Q: What chemical problem does this site on the bacterial divalent-cation tolerance protein CutA pose for a 91-residue minibinder?

The target: MKRQGSGGTRTGQRRRAIVVLVTAASERQADRIGRALVKSELAACVNILPGARSIFRWEGKLSQEREVLLIVKSRADLFGRLAAEVKRLHSYQVPEVIAVPISHGTADYLAWIQKTTHK

The starting binder: SDEELNDFADEFLDSDVGRAAARSPEEGGWAGAAIAAARRVLRSDDPEARRFLRRFVRALLRRYRRSPSGRDRMSPASAAELERLLAELER

Backbone model:
């Protein structure tokens, strides 16, 4: 427990930088979501990567769709509001909105995420 | 077409009725928002909103019928409710 006992604060854990992965149905939808998240300060940055091929099962059938990947940089304590905004704009009933913690980053970039997102 | 549906969705999401409907945490996607909005509009006397929702719901269902397996990830229950609501909007 040595690491956690000395390095982690409740505020530090809440405000930890995260990467959120979102898949959108189109570039148009990705652009709208990305703009909304940045304008509302729920995200510091959104990268939009077209050309994803998604393979999945839906109602017992193997399906394939072309999708667009959004890589969203934000904070853990904003995830709930971020996910709600994505769901508001997304065409899917169950959109992919999943996050991983940023384990390492350059100090100035991590500070920029904190400064640029909702206080 | 998909472009037409996207135009309807953008207009809907920017409207007051669409913003209110889309904020429901239990309802996802355009299907969920359209269900909530249609229920509200059917209780009101707003012919322009009614006409718009008829077109939007019709476009949603057209896309669902072409690709039920995954395009909008719409559940069959939501599709059935939209069919029922569309019939009411068309009266």
């Amino acid at each position: 427990m040595k690491r956690q006992g000395s390095g982690g604060t409740r505020t530090g854990q809440r405000r930890r930088a995260i990467v959120v992965l979102v898949t959108a149905a189109s570039e148009r939808q990705a652009d709208r979501i990305g703009r909304a998240l940045v304008k509302s300060e729920l995200a510091a940055c959104v990268n939009i990567l077209p050309g994803a091929r998604s393979i999945f099962r839906w109602e017992g059938k193997l399906s394939q769709e072309r999708e667009v990947l959004l890589i969203v940089k934000s904070r853990a304590d904003l995830f709930g509001r971020l996910a709600a905004e994505v769901k508001r704009l997304h065409s899917y009933q169950v959109p992919e909105v999943i996050a991983v913690p940023i384990s390492h980053g350059t100090a100035d970039y991590l500070a920029w995420i904190q400064k640029t997102t909702h206080k | 077409s998909d472009e037409e549906l996207n135009d309807f969705a953008d207009e809907f999401l920017d409207s007051d009725v669409g913003r209110a409907a889309a904020r429901s945490p239990e309802e996802g996607g355009w299907a969920g928002a359209a269900i909530a909005a249609a229920r509200r509009v059917l209780r009101s006397d707003d012919p322009e909103a009614r006409r718009f929702l008829r077109r939007f719901v019709r476009a949603l269902l057209r896309r669902y019928r072409r690709s039920p397996s995954g395009r909008d990830r719409m559940s069959p229950a939501s599709a059935a409710e939209l069919e029922r609501l569309l019939a009411e909007l068309e009266r």

A: The site mixes helical arginines, a loop offering polar backbone groups, and strands bearing aromatic rings beside glutamates. A binder has to suit them all at once. Nothing here is measured; a model predicts every structure and every effect on binding.

Q: The opening round makes the substitution N6→Y in the binder's first helix. Is the variant a stronger binder?

A: Yes, it is predicted to be stronger, and it becomes the best design so far. N6 only rests against target R28. Tyrosine keeps that contact and also reaches target S26, lying against it and hydrogen-bonding to it. The longer, polar-tipped side chain probably explains the gain.

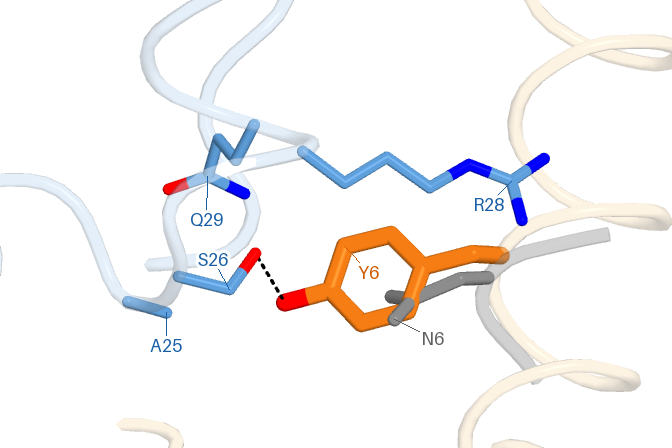
N6→Y near target S26 and R28, with the old side chain gray, the new one orange and target residues blue. Dashes in these pictures mark polar contacts in a single prediction; the text follows the consensus of the predictions, so the two can differ.

Q: True or false: the loop substitutions G29→N and M74→S together strengthen binding.

A: False; predicted binding gets far weaker. G29 makes a backbone hydrogen bond with target Y92, whereas asparagine merely leans on Y92 and Q93. Neighboring binder W30 also loses its backbone bond to target S91. The loop may need glycine's flexibility, though M74→S, which removes faint contact with target W58 and Q93, could contribute.

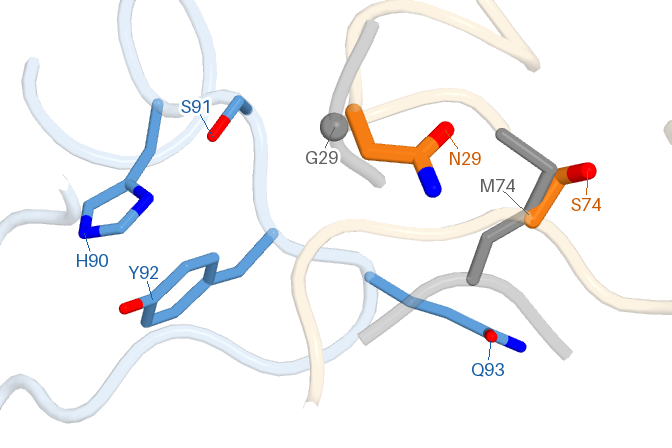
G29→N and M74→S with target H90, S91, Y92 and Q93.

Q: Does a variant with Y6→F and R71→A show enhanced affinity over the best design so far?

A: No, modelled affinity is diminished. Phenylalanine still touches target S26 and R28 but lacks the hydroxyl to bond with S26. Alanine gives up R71's salt bridge to target E65 and its hydrogen bonds to E65 and A25. Either loss could be responsible.

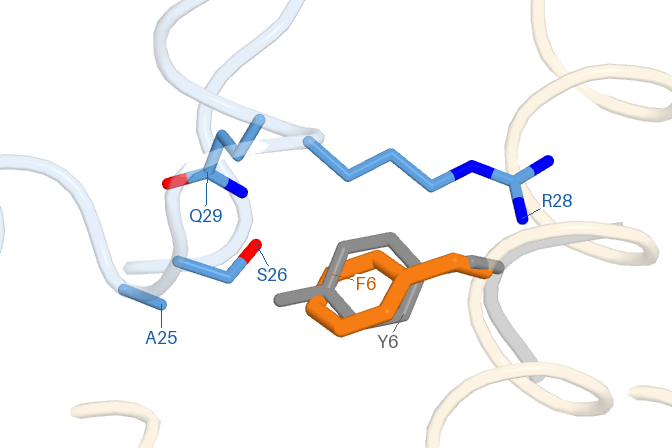
Y6→F beside target A25, S26, R28 and Q29.

Q: If the best design so far acquires D10→N and W30→L, which way does binding move?

A: Sharply downward, most likely, and the variant cannot be placed reliably on the target. D10 forms salt bridges with target R28 and R32, which neutral asparagine cannot do. W30, in the third helix, nestles against target H90 and S91 and hydrogen-bonds to the backbone of L89. Leucine lacks both its broad ring and its side-chain NH.

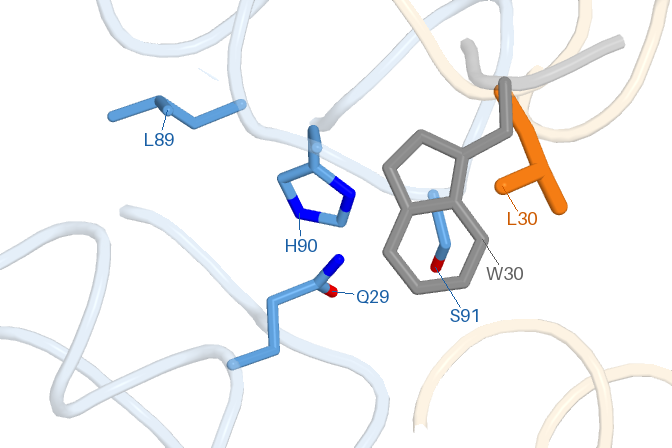
W30→L with target Q29, L89, H90 and S91.

Q: Predict the direction in which Y6→N with D72→R shifts affinity.

A: Downward; affinity likely drops. Restoring asparagine forfeits the bond to target S26 and undoes the first round's gain, which may be explanation enough. In the binder's loop, arginine settles against target Y92, which D72 only grazes, but its own effect is unclear.

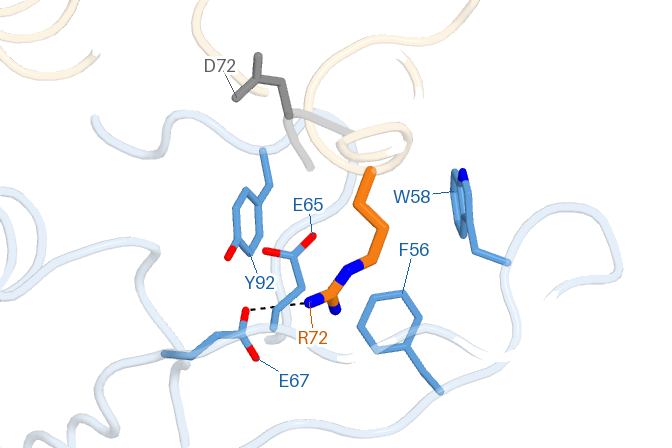
D72→R near target F56, W58, E65, E67 and Y92, with the old binder laid onto the new pose.

Q: Rank E3→Y plus D7→L against the best design so far: which binds more strongly?

A: The best design so far does, by prediction. Leucine cannot keep D7's salt bridge with target R28, and position 3 only brushes R28 before and after. Removing two acids beside an arginine plausibly costs electrostatic attraction.

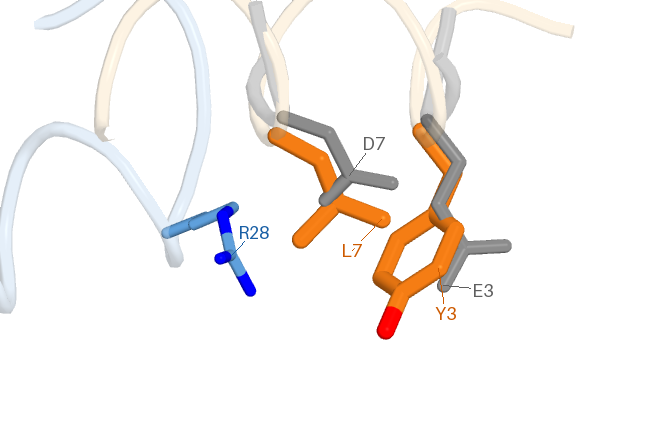
E3→Y and D7→L beside target R28.

Q: Is the variant with R23→A and A33→H a stronger binder?

A: Yes, the model finds it stronger, and both substitutions carry forward. R23, in the second helix, puts positive charge near target R88, and alanine removes that likely repulsion. A33, in the third helix, has no lasting target contact, while histidine hydrogen-bonds to R88's backbone. Either or both may help.

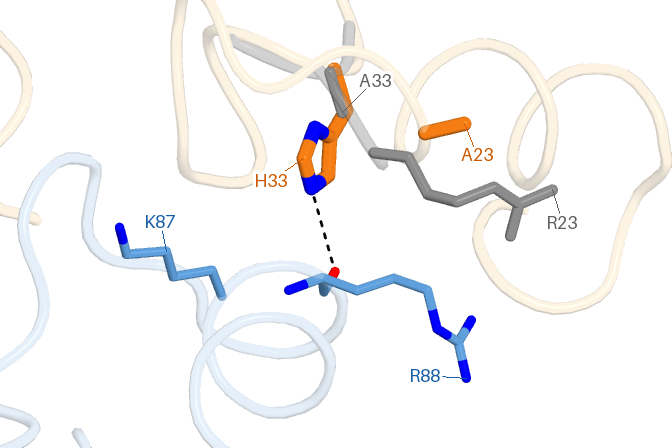
R23→A and A33→H near target K87 and R88.

Q: True or false: D7→E with S78→A strengthens binding.

A: False; computed binding gets weaker. Glutamate keeps D7's charge yet loses the salt bridge to target R28, suggesting that side-chain length matters here. Alanine also removes the hydrogen bond from S78, in the fifth helix, to target Q93, so the cause may be shared.

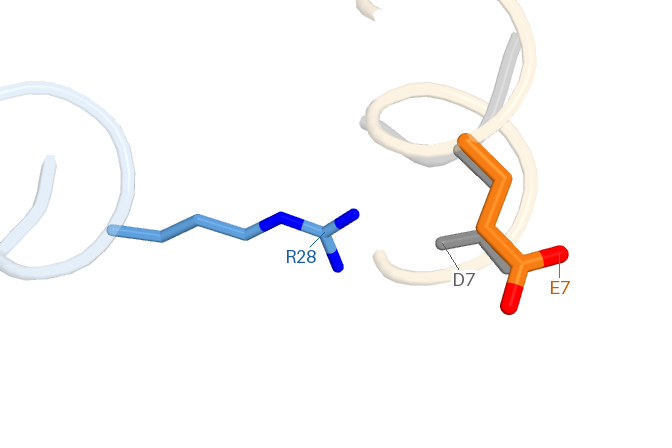
D7→E beside target R28.

Q: Does pairing W30→L with S69→G enhance affinity over the best design so far?

A: No, predicted affinity is greatly diminished, and no dependable binding position emerges. Glycine lacks the hydroxyl that lets loop residue S69 bond with target E65. Leucine again replaces the tryptophan lying along target L89 to S91. This repeat casts suspicion on W30→L, although it is paired both times.

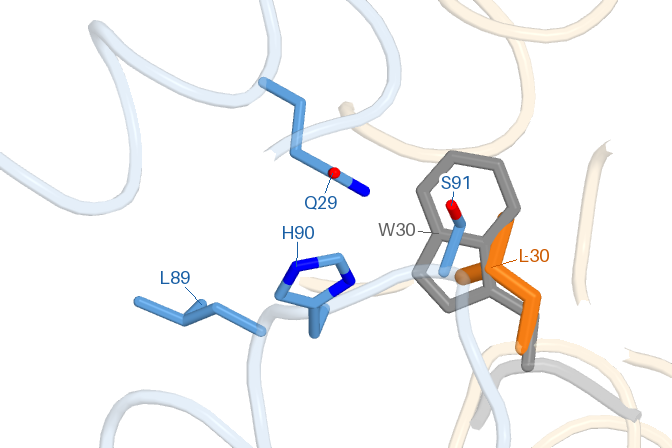
W30→L near target Q29, L89, H90 and S91.

Q: Suppose the best design so far acquires G70→I. Where does binding go?

A: Probably nowhere; it is predicted to stay flat, so the substitution is not kept. Isoleucine presses against target F56 and E65, which this loop glycine only skims. Losses elsewhere may offset that, including binder S69's bond to target S63 and binder L13's contact with target R32.

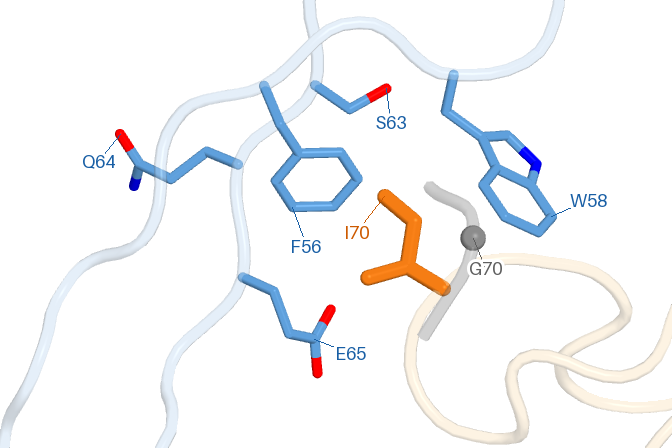
G70→I among target F56, W58, S63, Q64 and E65.

Q: Predict how L13→F, in the first helix, shifts affinity.

A: Downward; affinity likely falls. Leucine fits against target R32 and L89. Phenylalanine keeps L89 but trades R32 for R88, and binder D10 loses its backbone hydrogen bond with R32. The ring may be the wrong shape for this space.

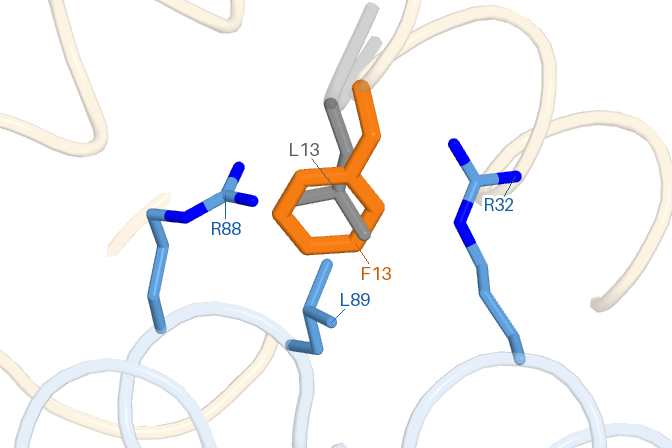
L13→F with target R32, R88 and L89.

Q: Which binds more strongly, an E27→H variant or the best design so far?

A: Neither; they look equivalent in the model, and E27 stays. This loop glutamate only grazes target Q93, and histidine finds no lasting partner, so little seems to be at stake.

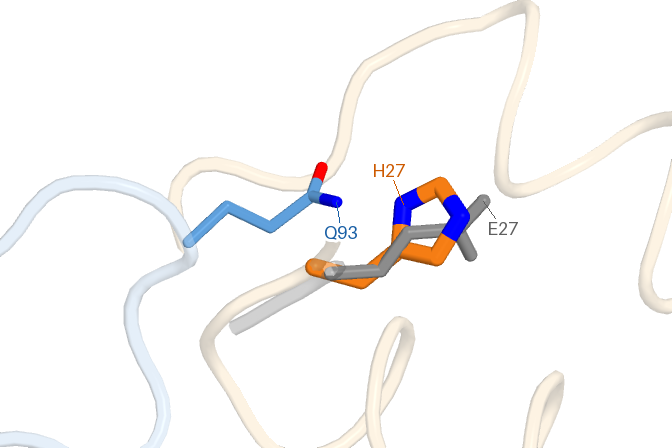
E27→H near target Q93.

Q: Is a variant combining L13→K and W30→Q a stronger binder?

A: No, it is predicted to be far weaker, and where it sits is uncertain. Lysine puts positive charge where leucine meets target R32 and L89. Glutamine can hydrogen-bond but cannot supply tryptophan's broad surface against target H90 and S91. Their effects cannot be separated here.

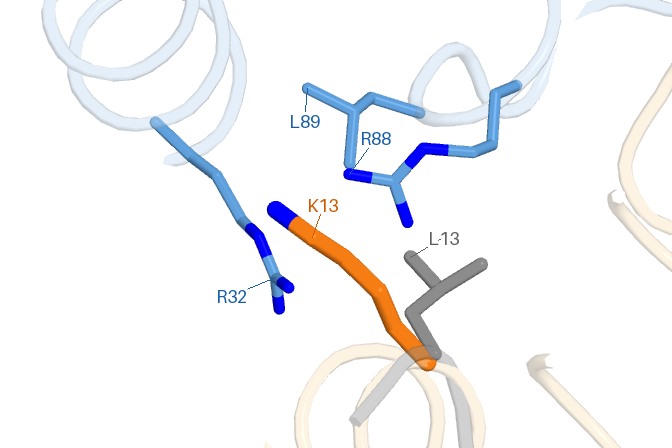
L13→K near target R32, R88 and L89, with the variant laid onto the earlier design's pose.

Q: True or false: F8→M together with G70→I strengthens binding.

A: True, predicted binding improves, and this becomes the best design so far. Isoleucine now lies against both target F56 and W58, a good match for a nonpolar side chain, and its backbone bonds to target E65. Binder H33 gains a bond to target K87's backbone, while binder R71 loses its salt bridge to E65. Since G70→I alone is neutral, F8→M appears to matter. Yet neither residue at position 8, in the first helix, holds a target contact, so the contacts don't explain how.

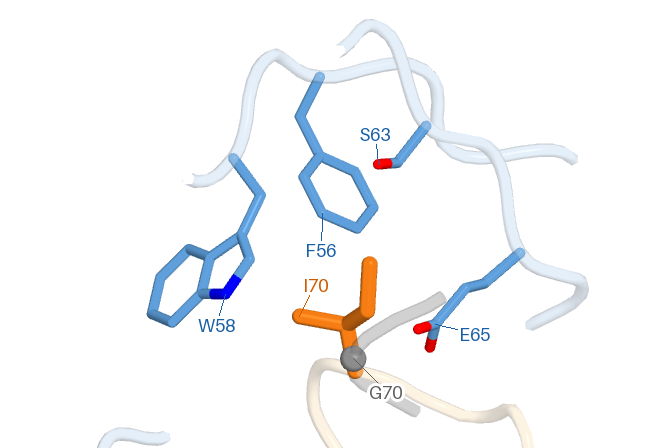
G70→I with target F56, W58, S63 and E65.

Q: Does L13→K alone enhance affinity over the best design so far?

A: No, computed affinity is much diminished. Lysine still touches target L89 and bonds to R88's backbone, but leucine's contact with R32 is gone, and binder W30 loses its bond to L89. Positive charge between two target arginines is probably unfavorable. Given the phenylalanine result, leucine's shape seems to count too.

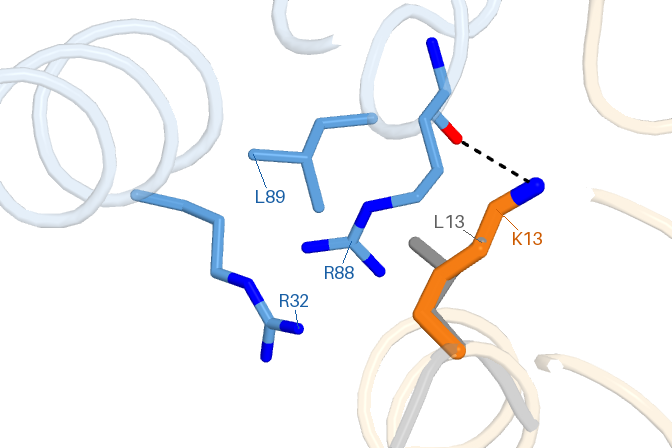
L13→K beside target R32, R88 and L89.

Q: If the best design so far takes on G29→S and M74→K, which way does binding move?

A: Steeply downward, most likely. Serine touches target Q93 but loses glycine's backbone bond with Y92, and binder W30 again loses its backbone bond with target S91. Position 74 only skims Q93 either way. This echoes G29→N and points to a need for glycine, though M74 changes in both rounds.

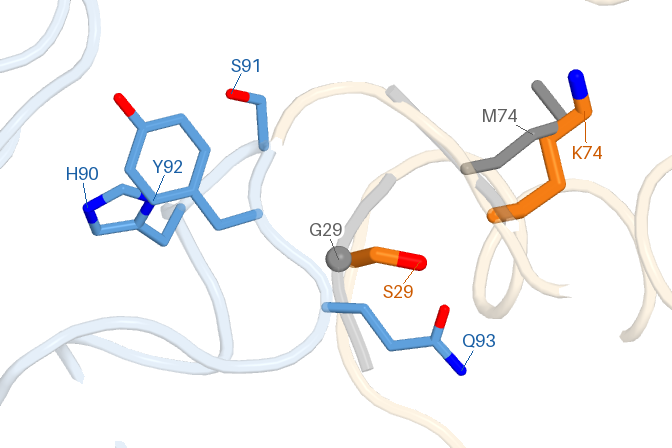
G29→S and M74→K near target H90, S91, Y92 and Q93.

Q: Which design is best overall?

A: The one carrying N6→Y, F8→M, R23→A, A33→H and G70→I. It is predicted to bind far better than the starting design, with a confidently modelled interface.

Its sequence: SDEELYDMADEFLDSDVGRAAAASPEEGGWAGHAIAAARRVLRSDDPEARRFLRRFVRALLRRYRRSPSIRDRMSPASAAELERLLAELER

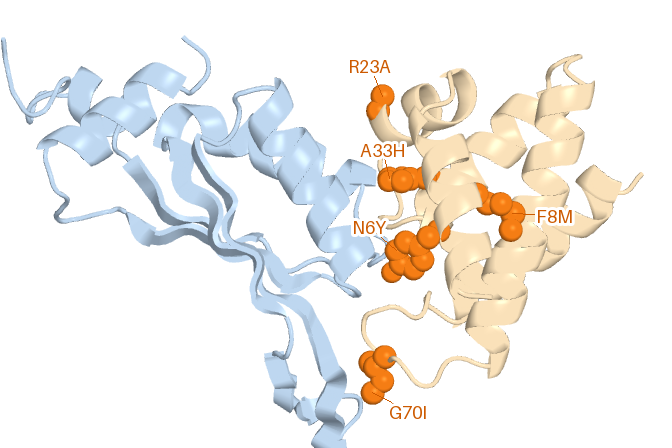
The whole final complex, with the target pale blue, the binder pale orange and side chains that differ from the start as orange spheres.

Q: What does this target want from a binder?

A: The predictions favor acids facing target R28 and R32, supplied by binder E3, D7, D10 and D14. Beside them, they favor tyrosine at binder position 6 to reach target S26, and leucine at 13 against target R32 and L89.

Along target K87 to Q93, they favor hydrogen bonds to the backbone from binder G29, W30 and H33, with binder S78 bonding to Q93. At the target's strands, the best design sets nonpolar I70 against F56 and W58, S69 against E65 and R71 against E67, with I70 helping only alongside M8. Much of this evidence comes from paired substitutions.

The predictions disfavor lysine or phenylalanine at binder position 13 and, less conclusively, positive charge near target R88, any change to the aspartates at 7 and 10, a side chain at 29, or a smaller residue in place of W30.